Student: The target is a VOC domain-containing protein, possibly just one domain of it, and the starting design is a 93-residue minibinder.

Target sequence: MSTTRSIESVQLSFLSHRQDAVREFYRRVIGLQEIPGAGGERLRFALGEATLSLSPVEEVSRGVRPEYLAIKASAYDDILARLRLAGHHPVCSLPDSLPRVMYVKDPSGNQLAILD

Starting design: HKREIFIFKDEDDEDDDYYPVIIVDEEEGKVYLLLVPREYYEELLEFLEEIEEEFGDEISDEELVELIQDYFKENKDYDVEALERPIIDLDNN

Modelled complex:
């Protein structure tokens, strides 16, 4: 079982009035390294060998089609603890599931599946 | 074929009309997210049991997703959206 790794650019949106909360969610809670950008209100983070880019919007009108991201992280337990400390509500698979998976939304409603 | 199916039931999120159903296939490095209206939760569980009994693990992820989509289209006139995403490994390279 071998997965071919590729460089990907993941694009999400965020509510512009929630920029600070979204930045801190990915930077501090998930633990991604922020990539400085030239101008604009976009947020960019290193995501393994890929880049996560989030663009501001004034309104998200797609209630049944949220954006989502699936990541695997050896820091699963640390991320889970930080999510809970920051007041987020991850929903977790059973502790003995293989893999362990948690589901959580970022402050703008983007969906995350985080795998151990 | 080792896939795992997770249904994330957050009873405290009263504004969300859907339960996310997440199918993880680590061999293919993929995740499928399906948004199933929470009112159909019990029917989904019953249907998944029927698929397991009839096919076991012999169907592909794509076939499983199509069976779920076809079931809801035929029986509820509802188009289940399925979003396929690669698993991005934060710790690689």
């Amino acid at each position: 079982m071998s997965t071919t790794r590729s460089i990907e650019s993941v694009q999400l949106s965020f509510l512009s009035h929630r920029q600070d909360a979204v930045r801190e969610f990915y930077r501090r809670v998930i633990g991604l390294q922020e990539i400085p950008g030239a101008g604009g209100e976009r947020l960019r983070f290193a995501l393994g060998e890929a880049t996560l880019s989030l663009s501001p919007v004034e309104e998200v009108s797609r209630g049944v089609r949220p954006e989502y991201l699936a990541i695997k992280a050896s820091a699963y337990d640390d991320i889970l603890a930080r999510l809970r400390l920051a007041g987020h509500h991850p929903v977790c698979s059973l502790p003995d599931s293989l893999p362990r998976v948690m589901y959580v939304k970022d402050p703008s409603g983007n969906q995350l599946a985080i795998l151990d | 074929h080792k896939r795992e199916i997770f249904i994330f039931k957050d009873e405290d999120d009263e504004d969300d009309d859907y339960y996310p159903v997440i199918i993880v296939d680590e061999e293919e490095g993929k995740v499928y997210l399906l948004l199933v209206p929470r009112e159909y939760y019990e029917e989904l569980l019953e249907f998944l049991e029927e698929i397991e009994e009839e096919f076991g693990d012999e169907i592909s992820d794509e076939e499983l997703v199509e069976l779920i989509q076809d079931y809801f289209k035929e029986n509820k006139d509802y188009d289940v959206e399925a979003l396929e995403r690669p698993i991005i490994d934060l710790d690689n390279n």

Where do they meet?

Tutor: Mainly on the target's strands, around Y68, A70, V101 and Y103, and along an edge running past K72 toward L47. The structures are computed, and every effect on binding is a calculated estimate, never a measurement. Replacements are always in the binder, and the residues they touch are the target's.

Student: What's the verdict on F8M, Y18L and P20L together?

Tutor: Neutral: predicted binding is unchanged. M8 keeps the phenylalanine's contacts with V91, V101 and Y103 but loses C92. L20 lies against Y103 as proline does, and position 18 has no steady contact either way. The start remains the working design.

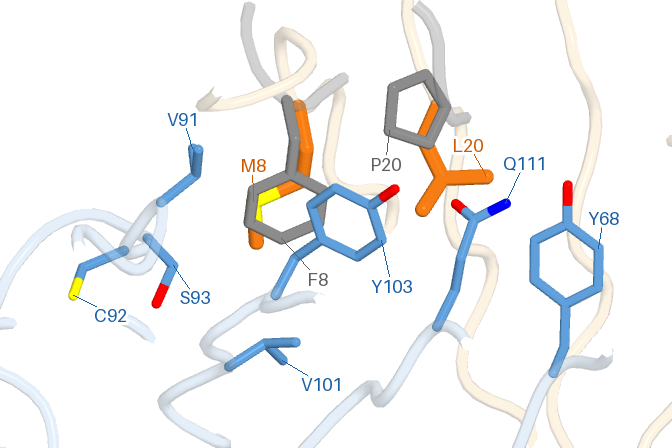
F8M and P20L near target V91, V101 and Y103, with old side chains gray, new ones orange and target residues blue. Only one of the repeated predictions is pictured each time, with dashes for its possible hydrogen bonds; the discussion ignores those that don't recur across predictions.

Student: Is F6L with E81Q an improvement or a regression?

Tutor: Neither; it is predicted to perform on par. L6 still reaches S93 and V101 but not S97. Uncharged Q81 gives up the salt bridge to R65, while binder R85 gains one to E67, possibly compensating.

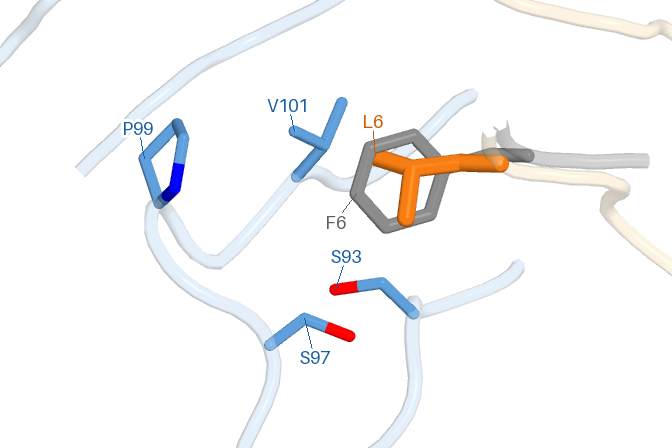
F6L beside target S93, S97 and V101.

Student: Summarise the binding consequence of E4H, L33F and N92A.

Tutor: Enhanced binding is predicted, and this becomes the working design. L33 touches only Y68, whereas the broader phenylalanine ring also covers A70 and A113. A92 settles against E49, which asparagine only grazes, and H4 has no steady contact here. Fuller nonpolar packing at 33 is a plausible cause, though the replacements arrive together.

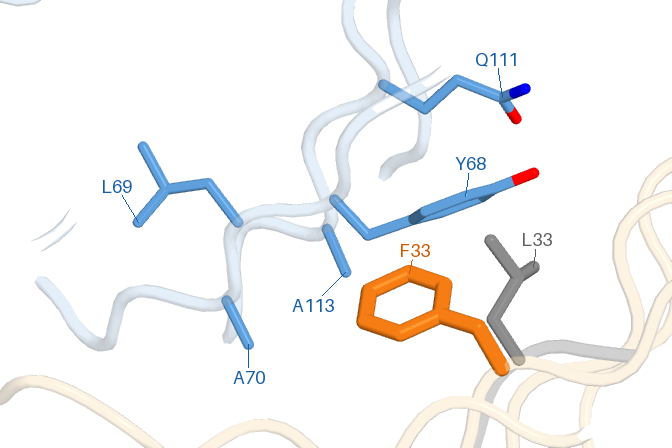
L33F beside target Y68, A70 and A113.

Student: What's the verdict on F8L, F33L and A92N?

Tutor: Unfavourable, with weaker predicted binding. L33 meets Y68 and Q111 but leaves A70 and A113, L8 loses C92 and V101, and N92 hardly reaches E49. Trading both rings for leucines probably thins the packing.

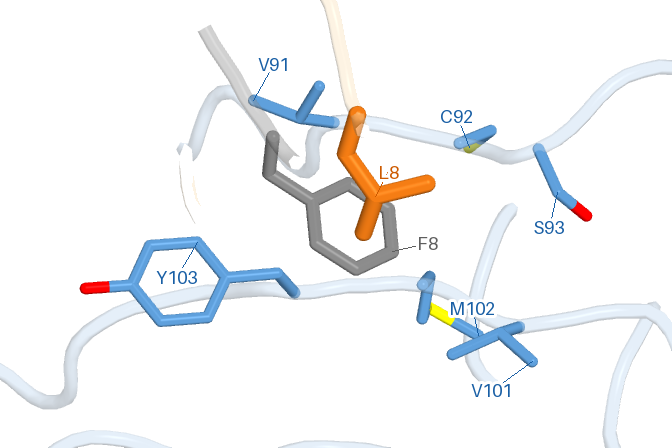
F8L beside target V91, C92, V101 and Y103.

Student: Does F8L with K9W and D89S improve on the working design or regress?

Tutor: Neither; modelled binding is comparable. This time L8 retains V91, V101 and Y103, exchanging C92 for S93 and M102. Positions 9 and 89 only skim the target, before and after. Leucine can apparently serve at 8, which points toward the reversions in the previous mutant.

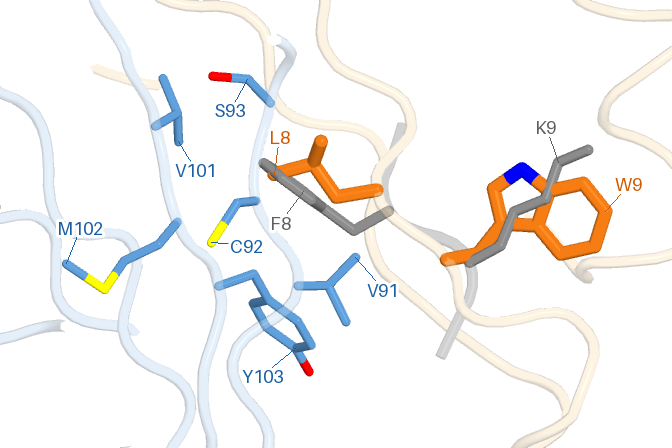
F8L and K9W near target V91, M102 and Y103.

Student: Summarise the effect of F8T, E26M and D91N.

Tutor: Unaltered binding is expected. Small T8 keeps only Y103, but binder F6 picks up the vacated V91 and C92, perhaps covering the loss. M26 adds K72 to its contact with P99, and N91 preserves the aspartate's hydrogen bonds to S74.

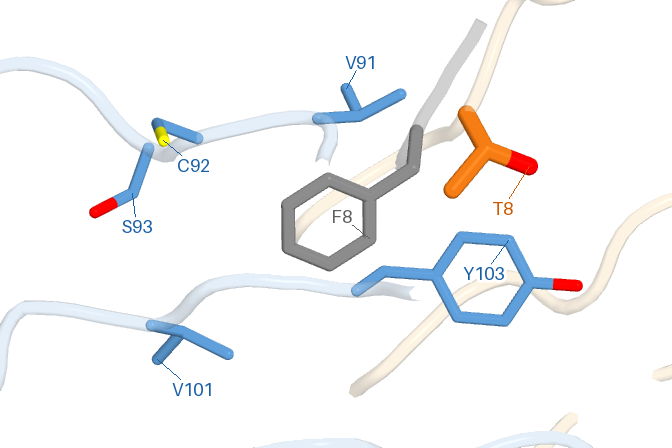
F8T beside target V91, C92 and Y103.

Student: And the verdict on F6Y with P20M?

Tutor: Favourable: predicted binding improves, so both join the working design. Y6 keeps S93 and V101, loses S97 and gains a hydrogen bond to the P99 backbone, something tyrosine's hydroxyl can supply. The longer, flexible M20 spans Y68 and Y103, where proline reaches only Y103. Either or both could be responsible.

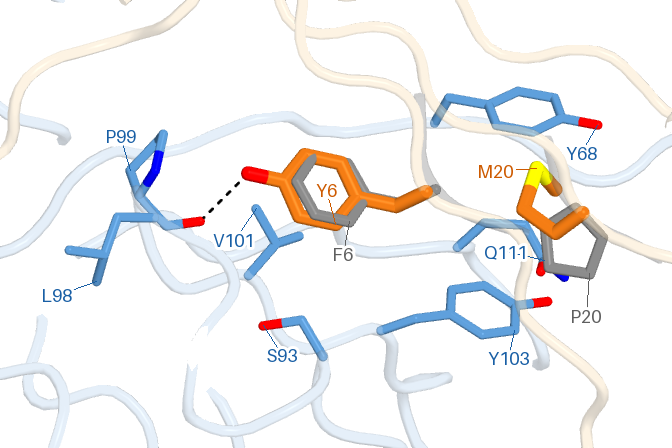
F6Y and P20M among target Y68, P99, V101 and Y103.

Student: Is I88F, D89Y and L90D an improvement or a regression?

Tutor: Neither, by prediction. F88 extends the isoleucine's packing around L47 to V10 and L69, and Y89 leans on K72. D90 abandons the leucine's contacts with L32, L47, I71 and A73. Backbone hydrogen bonds to A70 and K72 survive, so gains at 88 and 89 may offset the loss at 90.

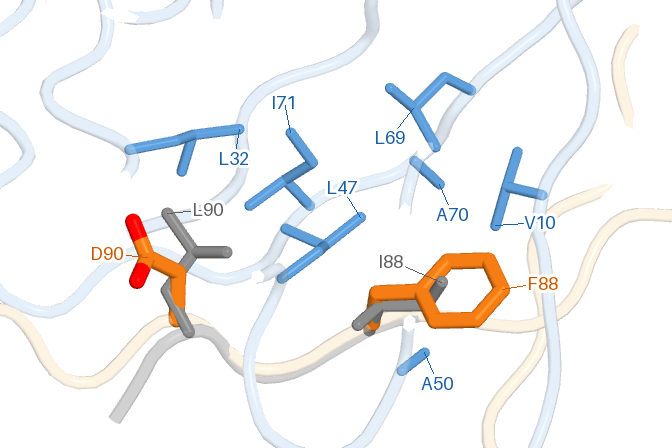
I88F and L90D near target V10, L32, L47 and L69.

Student: Summarise what F8Y and F33Y do.

Tutor: They reduce predicted binding. Y8 hydrogen-bonds to the V101 backbone but loses packing against C92, S93 and V101. Y33 bonds to the L69 backbone and loses A70. The new bonds seemingly fail to repay the lost packing and the cost of taking hydroxyls out of water.

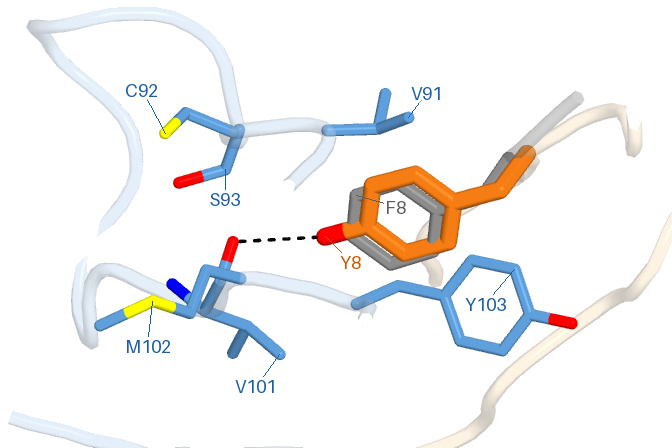
F8Y beside target V91, V101 and Y103.

Student: What's the verdict on K9P and E14P?

Tutor: Neutral, with no predicted change. P9 rests on V91, which lysine only brushes, and position 14 makes no lasting contact as either residue. These loop positions appear to tolerate proline's rigidity.

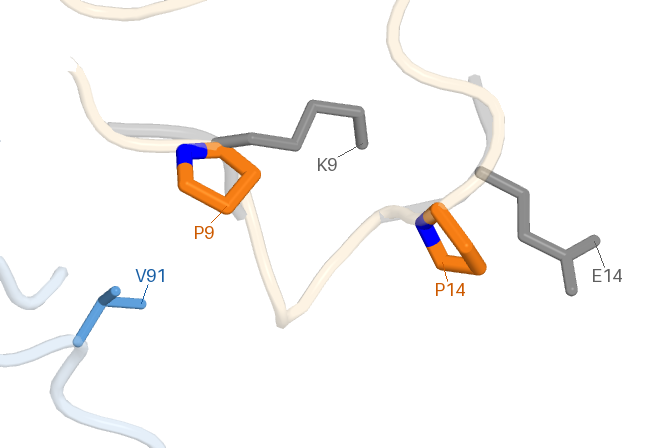
K9P and E14P, with target V91.

Student: Improvement or regression for E26L, V31A and L83V?

Tutor: A predicted improvement, and the new working design. L26 touches P99 as glutamate does, A31 draws back from A70, and V83 stays on Y68. Elsewhere, binder I87 gains I71. Removing a charge beside nonpolar P99 or trimming bulk might help, but the contacts don't clearly explain the gain.

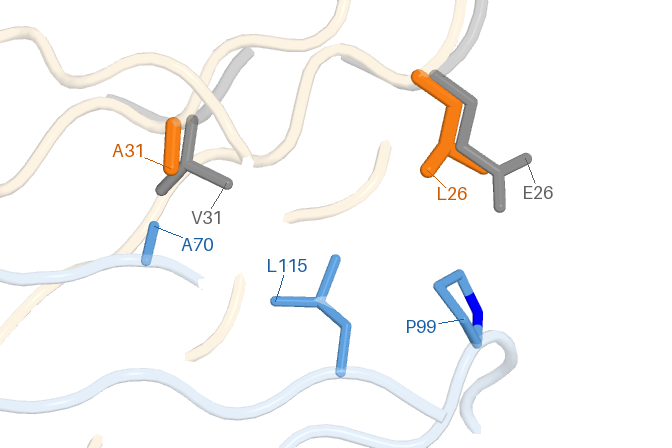
E26L and V31A near target A70, P99 and L115.

Student: Summarise the consequence of I88Q with L90F.

Tutor: Greatly reduced predicted binding, with no reliable placement of the binder. In the working design, I88 lies against L47 and A50, and L90 against L32, L47, I71 and A73. Polar glutamine probably suits that oily surface poorly, and the ring at 90 may not fit, but neither is isolated.

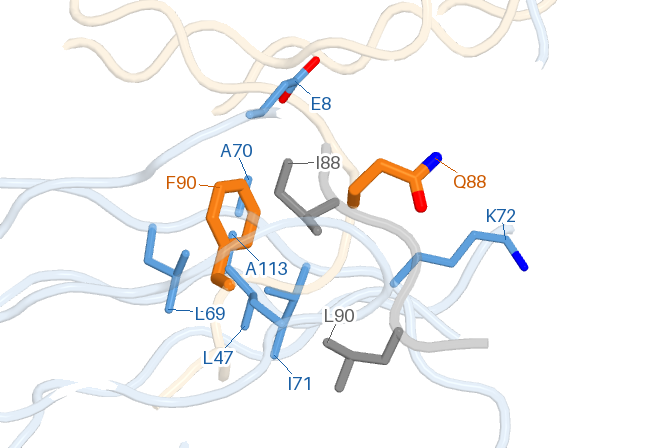
L90F and I88Q laid onto the earlier design's pose, near target L47, I71 and K72.

Student: What's the verdict on H1F and I88H?

Tutor: Strongly unfavourable in the prediction, and the binding arrangement becomes uncertain. H1 has no steady contact to lose, so suspicion falls on 88. Phenylalanine is tolerated there, suggesting that histidine's polarity matters more than its size beside L47 and A50.

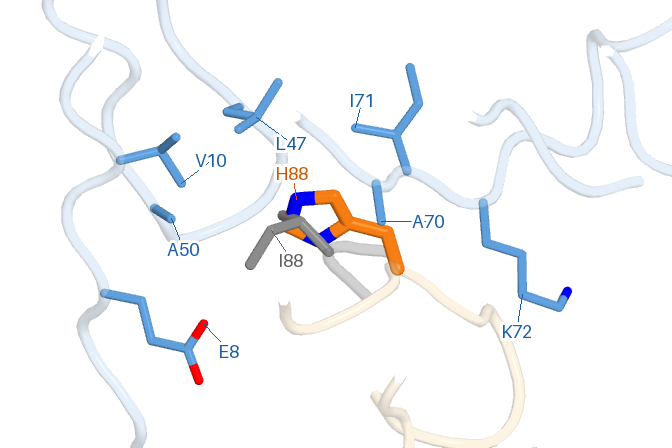
I88H laid onto the earlier design's pose, near target V10, L47 and A50.

Student: Is M20E, I88A and L90Q an improvement or a regression?

Tutor: A large predicted regression, without a trustworthy complex. E20 puts a charge where methionine spans Y68 and Y103, alanine removes most of the side chain that meets L47, and Q90 replaces leucine with a polar group. Losing nonpolar packing in both regions is the likely problem.

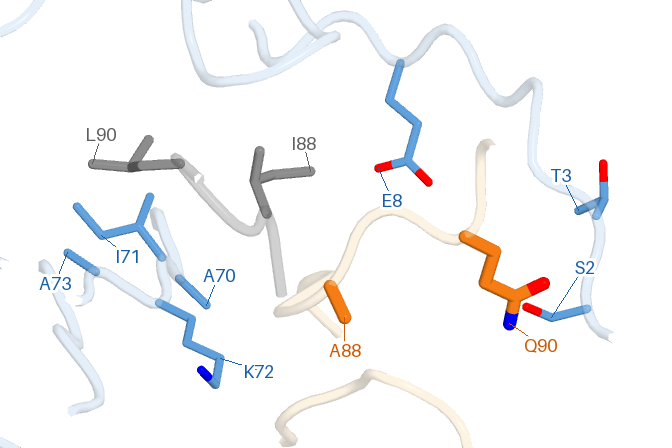
L90Q and I88A laid onto the earlier design's pose, near target A70, I71 and A73.

Student: Summarise the result of I87W with A92N.

Tutor: Modelled binding is unaltered. W87 keeps the isoleucine's I71 and L115 and adds A70 and A113, although binder R85 loses its packing on Y68. Position 92 only grazes E49 either way. There seems to be room at 87, but extra bulk brings no evident reward.

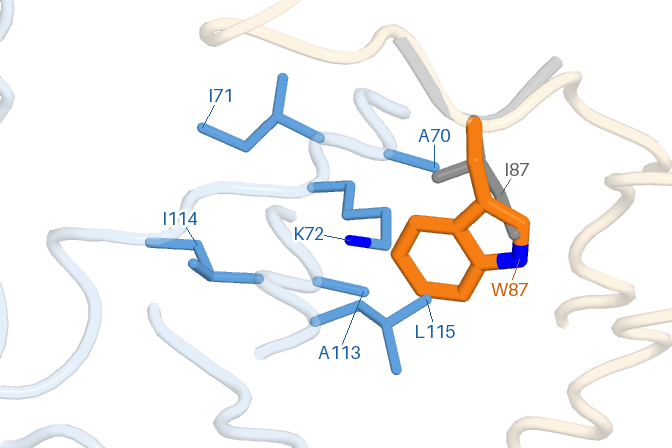
I87W beside target A70, I71, A113 and L115.

Student: The verdict on H4Y, F33W and I87G?

Tutor: Very unfavourable: predicted binding is far weaker, and the binder's position is unresolved. By now H4 hydrogen-bonds to the L98 backbone and touches P99, which tyrosine might disturb. Tryptophan may crowd the space by Y68, A70 and A113, while glycine has no side chain for I71 and L115. Any of them could be the cause.

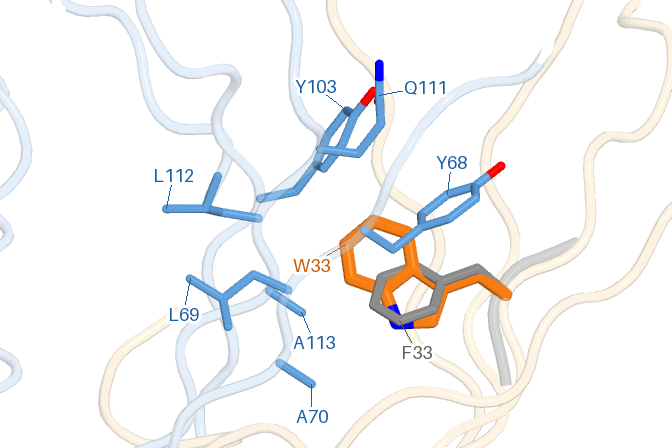
F33W laid onto the earlier design's pose, near target Y68, A70 and A113.

Student: Does D61S with E81P improve matters or set them back?

Tutor: Neither; predicted binding is on par. Helix position 61 has no steady target contact, and P81 gives up only a glancing touch on R65. As with E81Q, the glutamate looks dispensable.

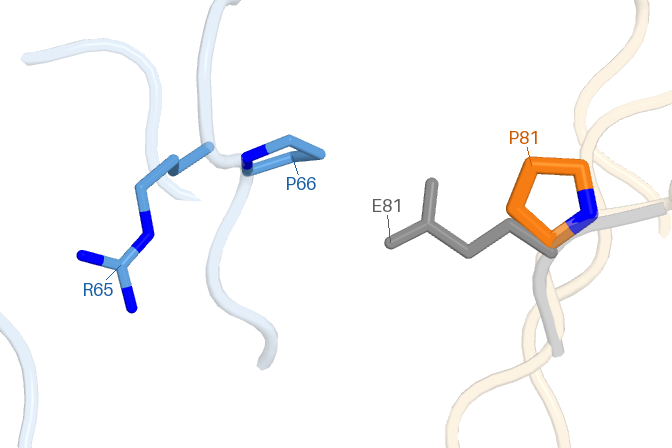
E81P near target R65 and P66.

Student: Summarise the consequence of Y6H, F33Y and L90R.

Tutor: Reduced predicted binding. H6 loses the hydrogen bond to P99, and Y33 again trades packing on A70 for bonds to the target's backbone. R90 adds hydrogen bonds to I30 and G48, but loses I71 and brings its positive charge close to the target's R82. Each may contribute.

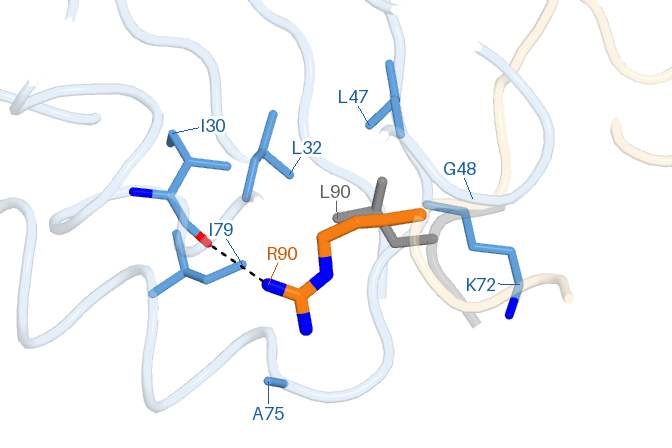
L90R among target I30, L32, L47 and G48.

Student: Which design comes out best overall?

Tutor: The working design carrying E4H, F6Y, P20M, E26L, V31A, L33F, L83V and N92A. It is predicted to bind far better than the start, with a confidently modelled interface.

Final design: HKRHIYIFKDEDDEDDDYYMVIIVDLEEGKAYFLLVPREYYEELLEFLEEIEEEFGDEISDEELVELIQDYFKENKDYDVEAVERPIIDLDAN

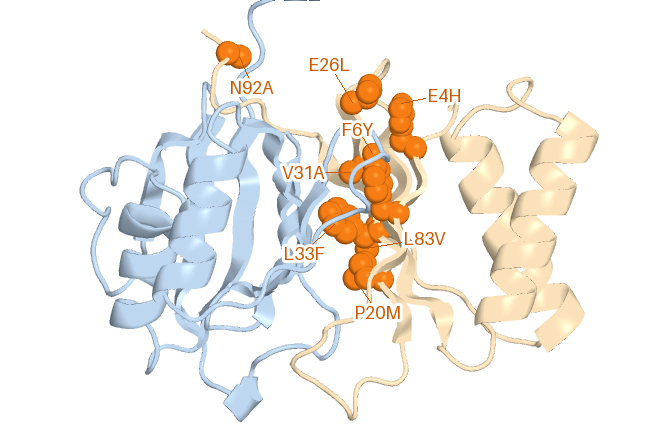
The final complex, with the target pale blue, the binder pale orange and side chains that differ from the start as orange spheres.

Student: So what does this target want from a binder?

Tutor: The predictions favour nonpolar coverage of its strands, with backbone pairing along the edge at A70 and K72. Binder position 88 wants a substantial hydrophobic side chain against L47, either isoleucine or, in one combination, phenylalanine. Leucine suits 90, and isoleucine or tryptophan suits 87.

On the strand face, they favour phenylalanine at 33 over Y68, A70 and A113, methionine at 20 between Y68 and Y103, and tyrosine at 6 bonding to the P99 backbone. Position 8 works with phenylalanine but accepts smaller residues. L26, A31 and V83 are favoured as a set, while 9, 14, 61 and 81 appear permissive.

They disfavour mutants with polar or tiny residues at 88, with leucine, tyrosine or tryptophan at 33, or with arginine at 90, although each comes alongside other replacements. Above all, avoid giving up nonpolar packing just to add a hydrogen bond.